User: What is the target?

Reply: It is a helix-turn-helix transcriptional regulator from Staphylococcus, possibly just one domain of it. The site combines helices and loops, with hydrophobic side chains among polar ones.

User: Here is the target: MSEVIVKKEPVTLKVLRAKHNYTQAQAGAKVGVSGDVWHNWEKGKTFPNIPQLQRIEKEYDVTYNDIIFLTNNNG
And here is the starting antibody Fv: VH: QVQLQQPGAEVVKPGASVRLSCKASGYTFTYAAINWVKQRPGQGLEWIGNIYPYNGKTNHNEKFKSKATLTADTSSSTAYMQLSSLTSDDSAVYYCARSRPPPFQIDYWGQGTTLTVSS VL: DVQMTQSPASLSVSVGETVTITCRASENIYGWLAWYQQKQGKSPQLLVYAASRLSAGVPSRFSGSGSGTQYSLKINSLQSEDFGSYYCQHTYNTYGTFGSGTKLEIK

Co-folded model of the target and the binder:
Amino acid sequence: MSEVIVKKEPVTLKVLRAKHNYTQAQAGAKVGVSGDVWHNWEKGKTFPNIPQLQRIEKEYDVTYNDIIFLTNNNG
Amino acid sequence: QVQLQQPGAEVVKPGASVRLSCKASGYTFTYAAINWVKQRPGQGLEWIGNIYPYNGKTNHNEKFKSKATLTADTSSSTAYMQLSSLTSDDSAVYYCARSRPPPFQIDYWGQGTTLTVSS
Amino acid sequence: DVQMTQSPASLSVSVGETVTITCRASENIYGWLAWYQQKQGKSPQLLVYAASRLSAGVPSRFSGSGSGTQYSLKINSLQSEDFGSYYCQHTYNTYGTFGSGTKLEIK
């Protein structure tokens, strides 16, 4: 099995970040937000606005439909 | 395949309550919200409210806050809407519909339950 | 609560024509707008979300545009299967107010 996640399976923001080996601060910086904002997105406390969603799609090469935002998976 | 299963019809008497069900399949129930939408015959769509099954939070259109009670059972992947003190104005089709944050648009609709409030 | 004013209420047009339907919000909704199609006797279906994004499987003859308080749905080269009712919906602040609808009739 390659390390590449199958594009049609939905993934969390935490999995996207882990695939790139980013800290939350690094992941946030890629889309113009702080690590704390990215952390709150991973926890489902807050959500990206439309421009931020577009940047996530561009910078992480994903579509909106492949992302899971509602999760309790905050280990 | 995402599916939202609703009973086709319910007939109830004025003054009663009814609980409408919406069974979700084809996705993880806690990853999305369930919305409820009313449509009277020949009329437009009215948003009633939604529920987030993962934490039980609800939001209501103020018009429906005293009429509709929204619940969810994560063990059965089923959302419910209870409508109280039914009148003929409550006769309508009621859709359940999934939305995901963000940007919260409805991406899948149930087939609707036709509720008839009749003497 | 944000009010949605949708126009026109109805249109009668021929196959092959171009149609534009508009929605105006009572305050800025920052692109948080969706469009739905409802054919007679059927559930609504998502056409456009986030003002301009086509839902999967929607033909490219449909397009959405707008910002601020003004939004439009355009149907280029209308097909016979496009008749029915069209609704806008704002999704700003997780509320779901719909426009009043536009009935599209094929002449």
How do they meet?

Reply: Every structure and binding outcome here is a computed prediction rather than a measurement. H: and L: mark the binder's heavy and light chains, target residues have no prefix, and numbering is sequential along each chain.

In CDR-H3, H:Arg100 hydrogen-bonds to Tyr64, Asn65 and Ile67, while H:Pro101 through H:Phe104 cover Phe47, Pro48, Tyr64, Phe69 and Leu70. H:Tyr31 meets Ile68, and H:Tyr52 and H:Tyr54 meet Leu70. L:Trp32 rests on Asn49 and Ile50, L:Tyr49 rests on Tyr64, and L:Arg53 forms a salt bridge with Glu57.

User: After L:Y30K/L:Y92S, is the binder predicted to attach better?

Reply: Yes, it is predicted to attach better, and this becomes the current lead. L:Lys30 only grazes Ile50, as the tyrosine does, and neither residue at L:92 has a lasting target contact. The contacts don't explain the gain.

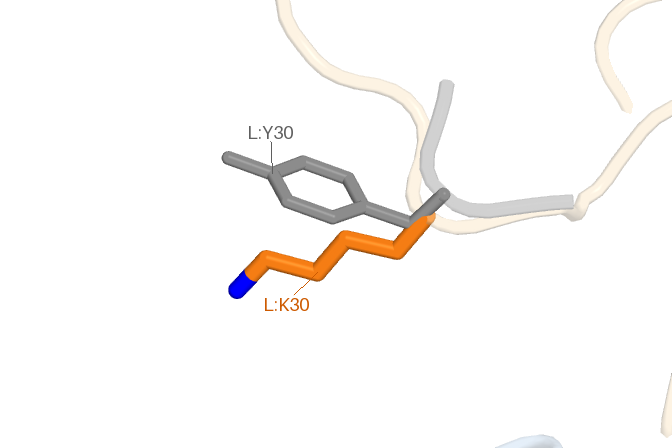
L:Y30K is shown with the old side chain gray and the new one orange; target residues, blue in other close-ups, are too distant to be drawn. Here and below, any dashes link polar atoms that lie close in one sampled model; the discussion ignores those that don't recur across predictions.

User: Does H:P101Y/L:R53Q sacrifice predicted strength?

Reply: Yes, a great deal of predicted strength is lost. H:Tyr101 keeps Leu70 but trades Phe47 for Phe69, and L:Gln53 gives up the salt bridge, merely brushing Gln54. H:Arg100 loses hydrogen bonds to the Tyr64 and Ile67 backbone, although L:Asn93 gains Phe47. Either substitution could be responsible.

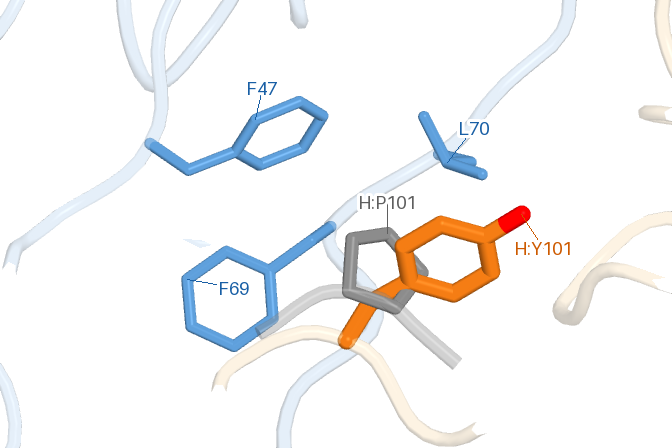
H:P101Y is shown with Phe47, Phe69 and Leu70.

User: Is modelled binding preserved in the H:T30S/H:P101T variant?

Reply: No, modelled binding is reduced. H:30 skims Leu70 either way, but H:Thr101 exchanges Phe47 and Leu70 for Phe69. H:Arg100 also loses its bond to the Tyr64 backbone and its packing against Asn65. Proline's rigid ring may help position the neighbouring arginine.

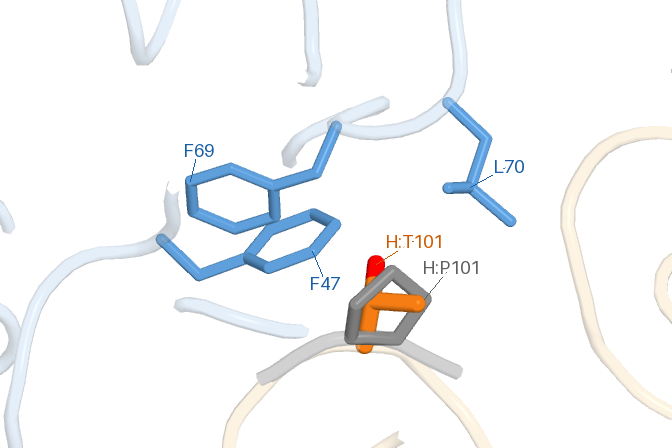
H:P101T appears beside Phe47, Phe69 and Leu70.

User: Rate H:Y31N/H:P102L as positive, negative or null for predicted affinity.

Reply: Most likely strongly negative, by the prediction. In the current lead, H:Tyr31 lies against Ile68, while H:Pro102 contacts Phe47, Pro48 and Phe69 and bonds to Tyr64 through its backbone. The variant cannot be placed reliably on the target, so its contacts are unknown.

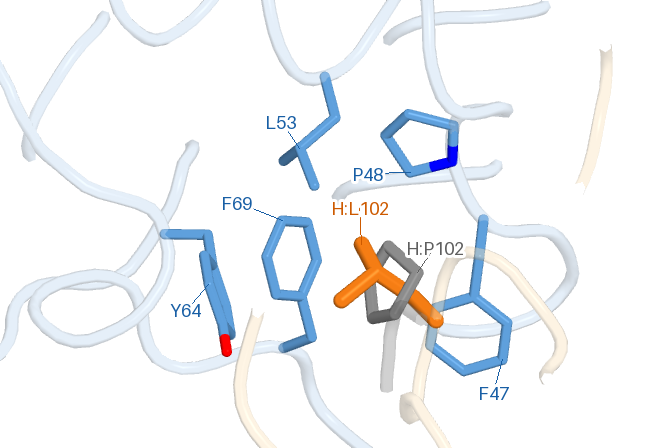
H:P102L is drawn among Phe47, Pro48, Leu53, Tyr64 and Phe69.

User: If H:P103L/H:F104W were made, would computed binding suffer?

Reply: No, computed binding improves greatly, making this the current lead. Where H:Pro103 meets only Tyr64, leucine also reaches Ile50 and Leu53. H:Trp104 keeps the Phe47 contact with a broader ring. Meanwhile H:Pro102 shifts its packing from Phe47 to Tyr64, and H:Arg100 loses Asn65. Better coverage of this hydrophobic patch is a plausible reason, but neither substitution is tested alone.

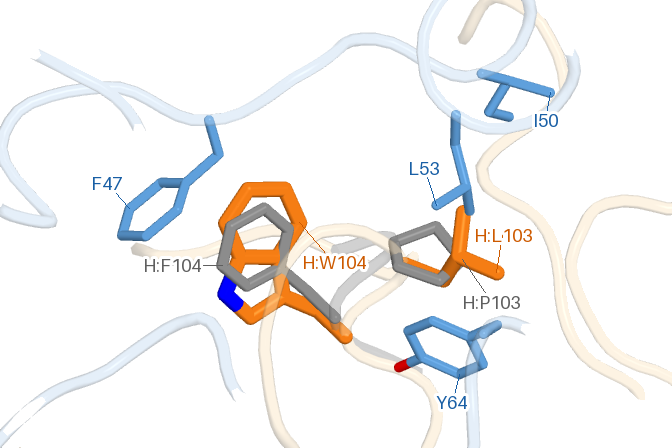
H:P103L/H:F104W is shown with Phe47, Ile50, Leu53 and Tyr64.

User: Is H:T30P/H:Y31N expected to hold the target more firmly than the current lead?

Reply: No, about as firmly in the prediction, so it is not adopted. H:Pro30 replaces a faint Leu70 contact with packing against Asn72, and H:Asn31 still meets Ile68. An aromatic ring seems dispensable at H:31, which casts suspicion on H:P102L in the earlier pairing.

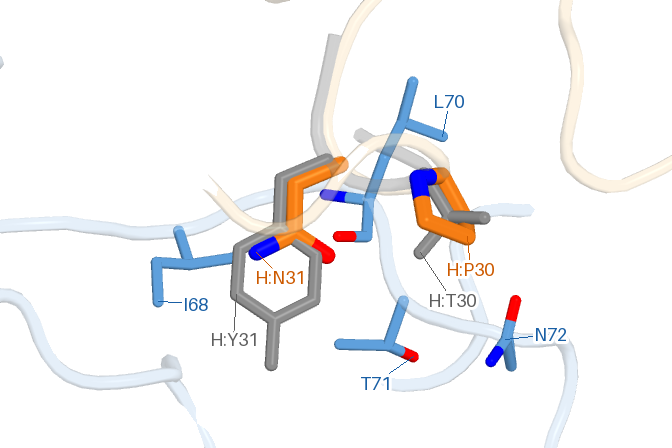
H:T30P/H:Y31N appears with Ile68, Leu70, Thr71 and Asn72.

User: After H:Y52E/H:L103E, is the binder predicted to attach better?

Reply: No, it is predicted to attach far less well. H:Tyr52 normally meets Leu70, and H:Leu103 meets Ile50, Leu53 and Tyr64, but the variant has no dependable binding arrangement. Burying carboxylates against these largely nonpolar groups is probably costly.

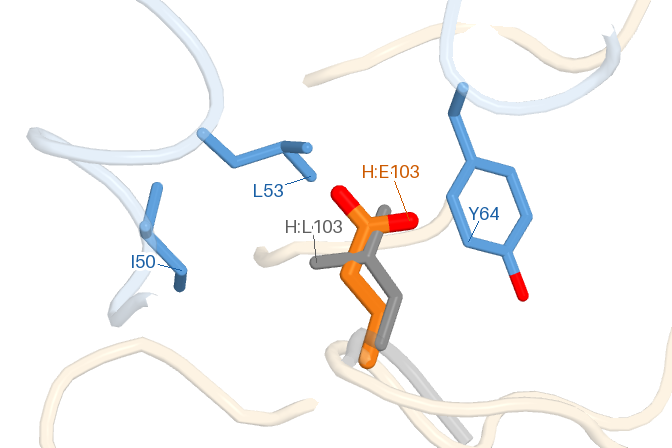
H:L103E is drawn with Ile50, Leu53 and Tyr64.

User: Does H:L103K/L:Y49H sacrifice modelled strength?

Reply: Yes, modelled strength drops. H:Lys103 retains Leu53 and Tyr64 but loses Ile50, and L:His49 no longer holds Tyr64, though the H:Pro101 backbone gains a bond to it. Lysine's hydrocarbon stem may partly imitate leucine, leaving its charge or the smaller ring at L:49 as possible costs.

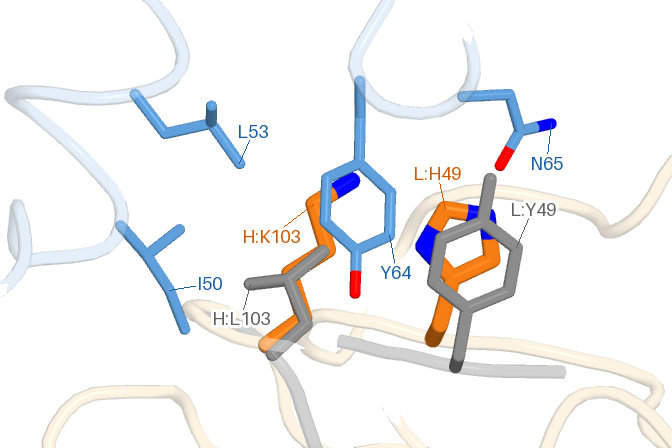
H:L103K/L:Y49H is shown with Ile50, Leu53, Tyr64 and Asn65.

User: Is predicted binding preserved with H:T30S/H:Y54F?

Reply: Yes, predicted binding is essentially preserved, and the current lead stays. H:Ser30 remains peripheral, brushing Asn72 as well as Leu70. H:Phe54 leaves Leu70 and just grazes Thr71, suggesting that neither this packing nor the tyrosine's hydroxyl matters much.

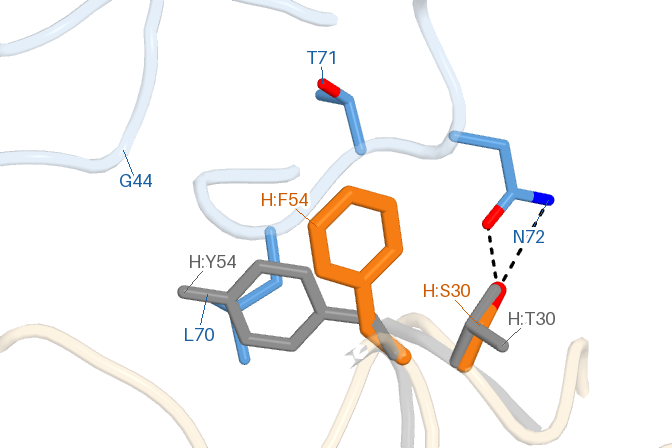
H:T30S/H:Y54F appears near Gly44, Leu70, Thr71 and Asn72.

User: How does H:Y54F/L:R53K rate for computed affinity: positive, negative or null?

Reply: Negative, most likely, for computed affinity. H:Phe54 still lies against Leu70 and L:Lys53 still pairs with Glu57, so the contacts offer no explanation. Since H:Y54F is tolerated in the previous trial, lysine is the likelier cause, perhaps because it lacks arginine's broad hydrogen-bonding group.

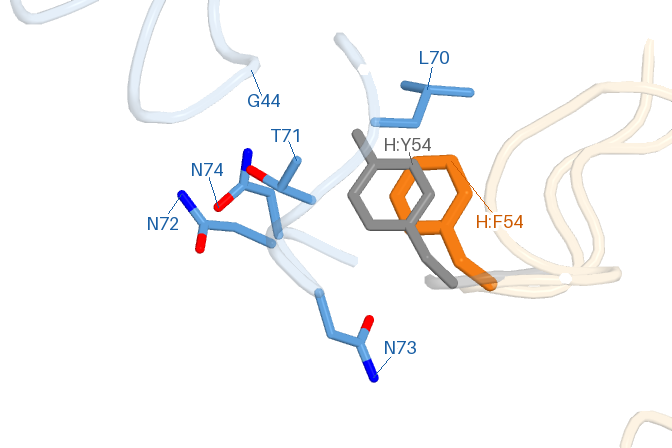
H:Y54F is drawn with Gly44 and Leu70 through Asn74.

User: Would predicted binding suffer with H:Y54L/L:R53G?

Reply: Yes, it is predicted to suffer. H:Leu54 adds Thr71 and Asn72 to its Leu70 contact, and the H:Pro101 backbone bonds to Tyr64. However, L:Gly53 has no side chain to pair with Glu57, and both H:Gln105 and L:Tyr49 lose Tyr64. Those losses plausibly outweigh the additions.

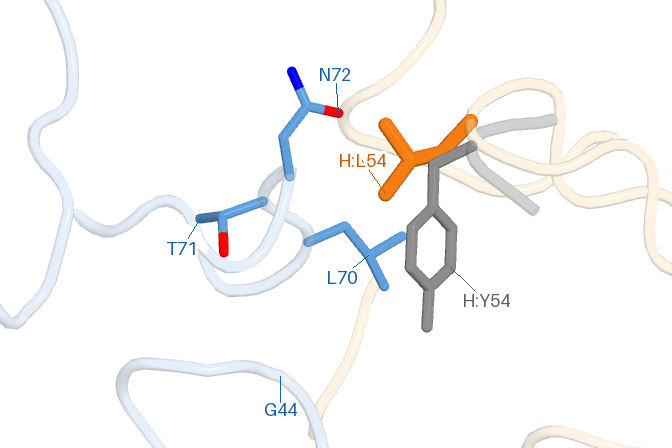
H:Y54L is shown beside Gly44, Leu70, Thr71 and Asn72.

User: Is H:P101T/H:P102T expected to leave the target more firmly bound?

Reply: No, the expected hold is much weaker. H:Thr101 loses Phe47, and H:Thr102 loses packing against Pro48 and Tyr64. New hydrogen bonds form to those two residues, but H:Arg100 surrenders Tyr64 contacts while bonding to Asn65. The polar gains apparently cannot replace the prolines' nonpolar surface and rigidity.

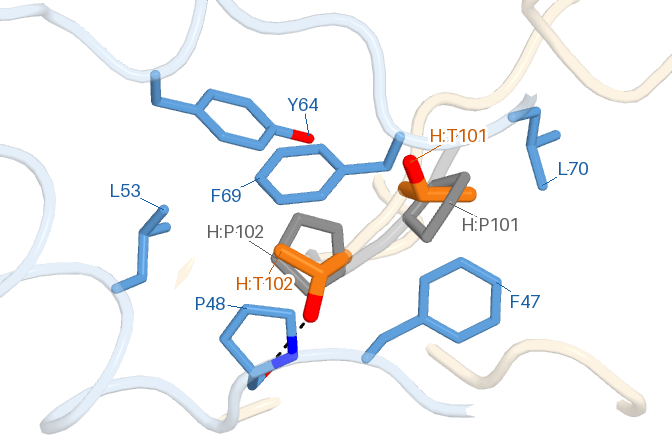
H:P101T/H:P102T appears among Phe47, Pro48, Leu53, Tyr64, Phe69 and Leu70.

User: Does modelled attachment improve after H:R100F/L:R53I?

Reply: No, modelled attachment is far poorer. H:Phe100 lies against Tyr64 and Asn65, but its ring cannot supply arginine's hydrogen bonds to the Tyr64 and Ile67 backbone. L:Ile53 loses Glu57. Removing both polar anchors probably outweighs the new packing of H:Tyr54 on Asn72 and H:Pro102 on Phe47.

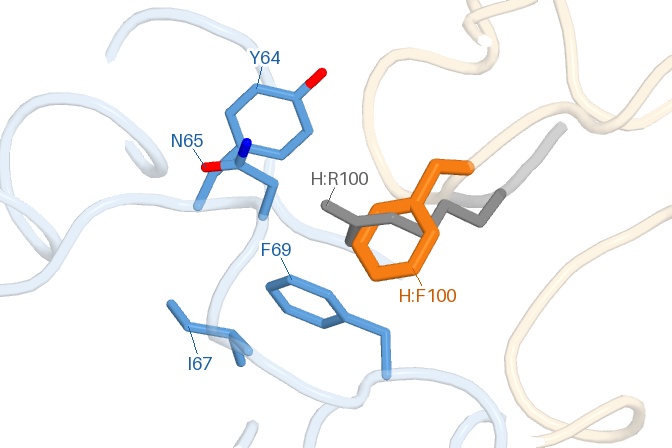
H:R100F is drawn with Tyr64, Asn65, Ile67 and Phe69.

User: Does H:P102L/L:R53D sacrifice computed strength?

Reply: Yes, computed strength falls sharply. No trustworthy complex emerges to compare with H:Pro102's fit among Pro48, Leu53, Tyr64 and Phe69, or with L:Arg53's salt bridge. Leucine might crowd that pocket, and aspartate might repel Glu57.

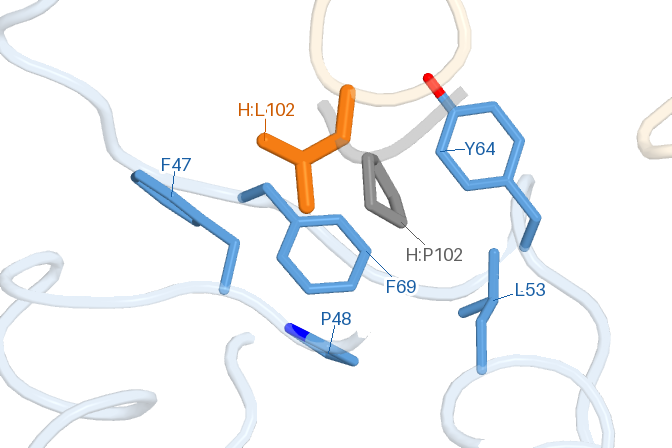
H:P102L is shown with Phe47, Pro48, Leu53, Tyr64 and Phe69.

User: Is predicted binding preserved in H:R100M/H:P101Y?

Reply: No, predicted binding is greatly reduced, and the variant's placement is too uncertain to assign contacts. Methionine cannot reproduce arginine's side-chain bonds to Tyr64 and Ile67, while tyrosine may disturb the loop where proline meets Phe47, Phe69 and Leu70.

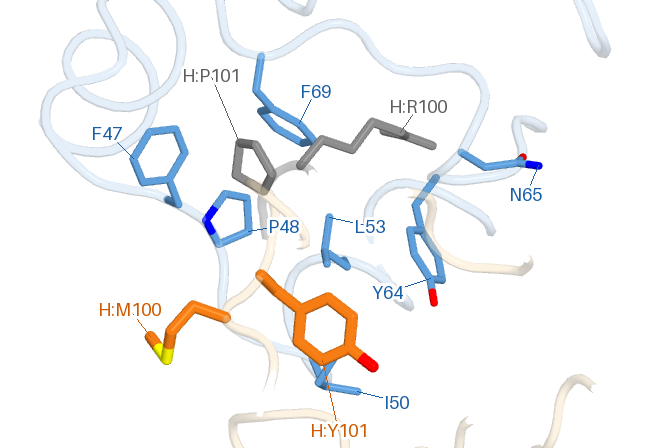
H:R100M/H:P101Y appears with target residues including Phe47, Tyr64, Asn65 and Phe69.

User: Rate H:A32M/H:L103V as positive, negative or null for modelled affinity.

Reply: Most likely null for modelled affinity, so the current lead stays. H:32 only skims Leu70 either way. H:Val103 loses Ile50 and Leu53 but keeps Tyr64, to which its backbone and that of H:Pro101 now hydrogen-bond. These bonds may compensate, or leucine's longer reach may be inessential.

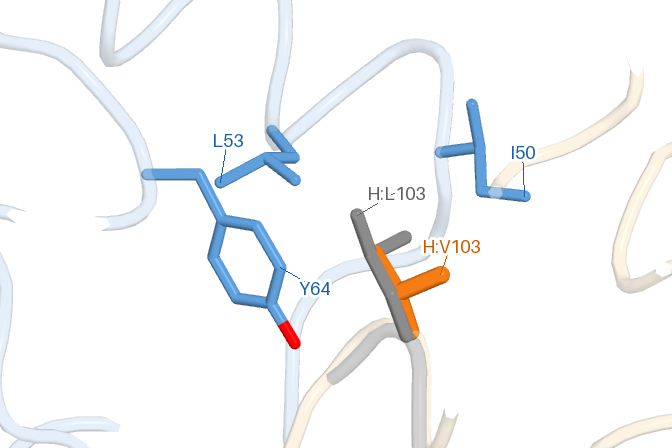
H:L103V is drawn beside Ile50, Leu53 and Tyr64.

User: If H:Y52T/H:Y54S were made, would predicted binding suffer?

Reply: No, predicted binding improves, and this becomes the current lead. Of the tyrosines' contacts with Leu70, H:Thr52 keeps its packing, while H:Ser54 only brushes Leu70 and Thr71. Smaller polar side chains may accommodate this target loop more easily, though the contacts alone don't explain the gain.

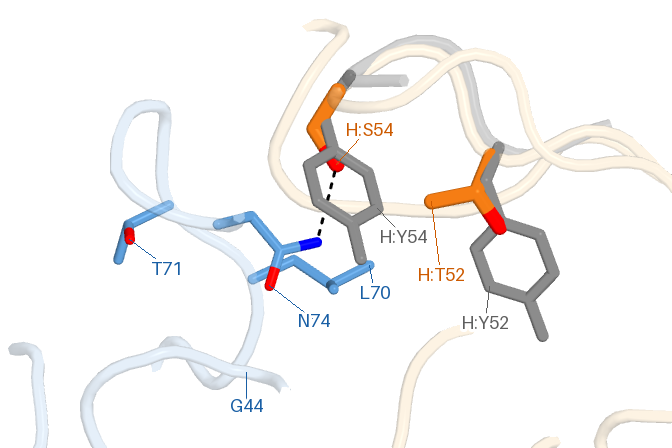
H:Y52T/H:Y54S is shown with Gly44, Leu70, Thr71 and Asn74.

User: Which design is best overall?

Reply: The one carrying L:Y30K/L:Y92S, H:P103L/H:F104W and H:Y52T/H:Y54S. It is predicted to bind far better than the start, with a confidently modelled interface.

Its sequence is: VH: QVQLQQPGAEVVKPGASVRLSCKASGYTFTYAAINWVKQRPGQGLEWIGNITPSNGKTNHNEKFKSKATLTADTSSSTAYMQLSSLTSDDSAVYYCARSRPPLWQIDYWGQGTTLTVSS VL: DVQMTQSPASLSVSVGETVTITCRASENIKGWLAWYQQKQGKSPQLLVYAASRLSAGVPSRFSGSGSGTQYSLKINSLQSEDFGSYYCQHTSNTYGTFGSGTKLEIK

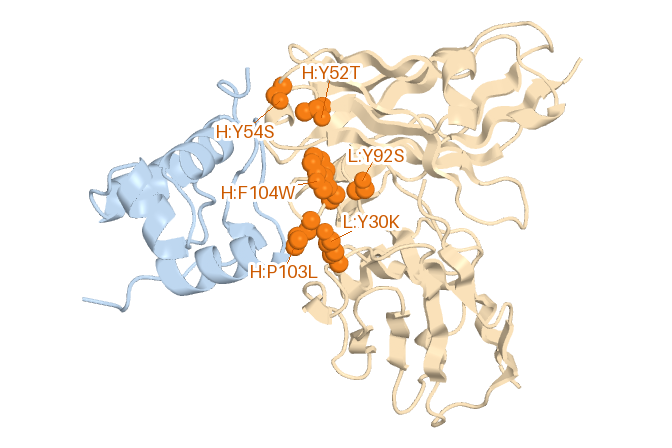
The whole final complex shows the target in pale blue, the binder in pale orange and side chains that differ from the start as orange spheres.

User: What does this target want from a binder?

Reply: The predictions favor a rigid, nonpolar CDR-H3 tip with polar anchors nearby, although paired substitutions leave individual roles inferred. That means prolines at H:101 and H:102 around Phe69, an aliphatic residue such as leucine or valine at H:103 against Tyr64, and a large aromatic at H:104 against Phe47.

They favor arginine at H:100, bonding to the Tyr64 and Ile67 backbone, and at L:53, pairing with Glu57, where even lysine appears less suitable. H:Gln105 and L:Tyr49 support Tyr64, and L:Trp32 covers Asn49 and Ile50. The edge near Ile68 and Leu70 is more permissive: H:30 through H:32 tolerate change, and small polar residues are favored together at H:52 and H:54.

The predictions argue against replacing the H:101 or H:102 proline, removing either arginine anchor, or putting a charge at H:103 against the hydrophobic patch.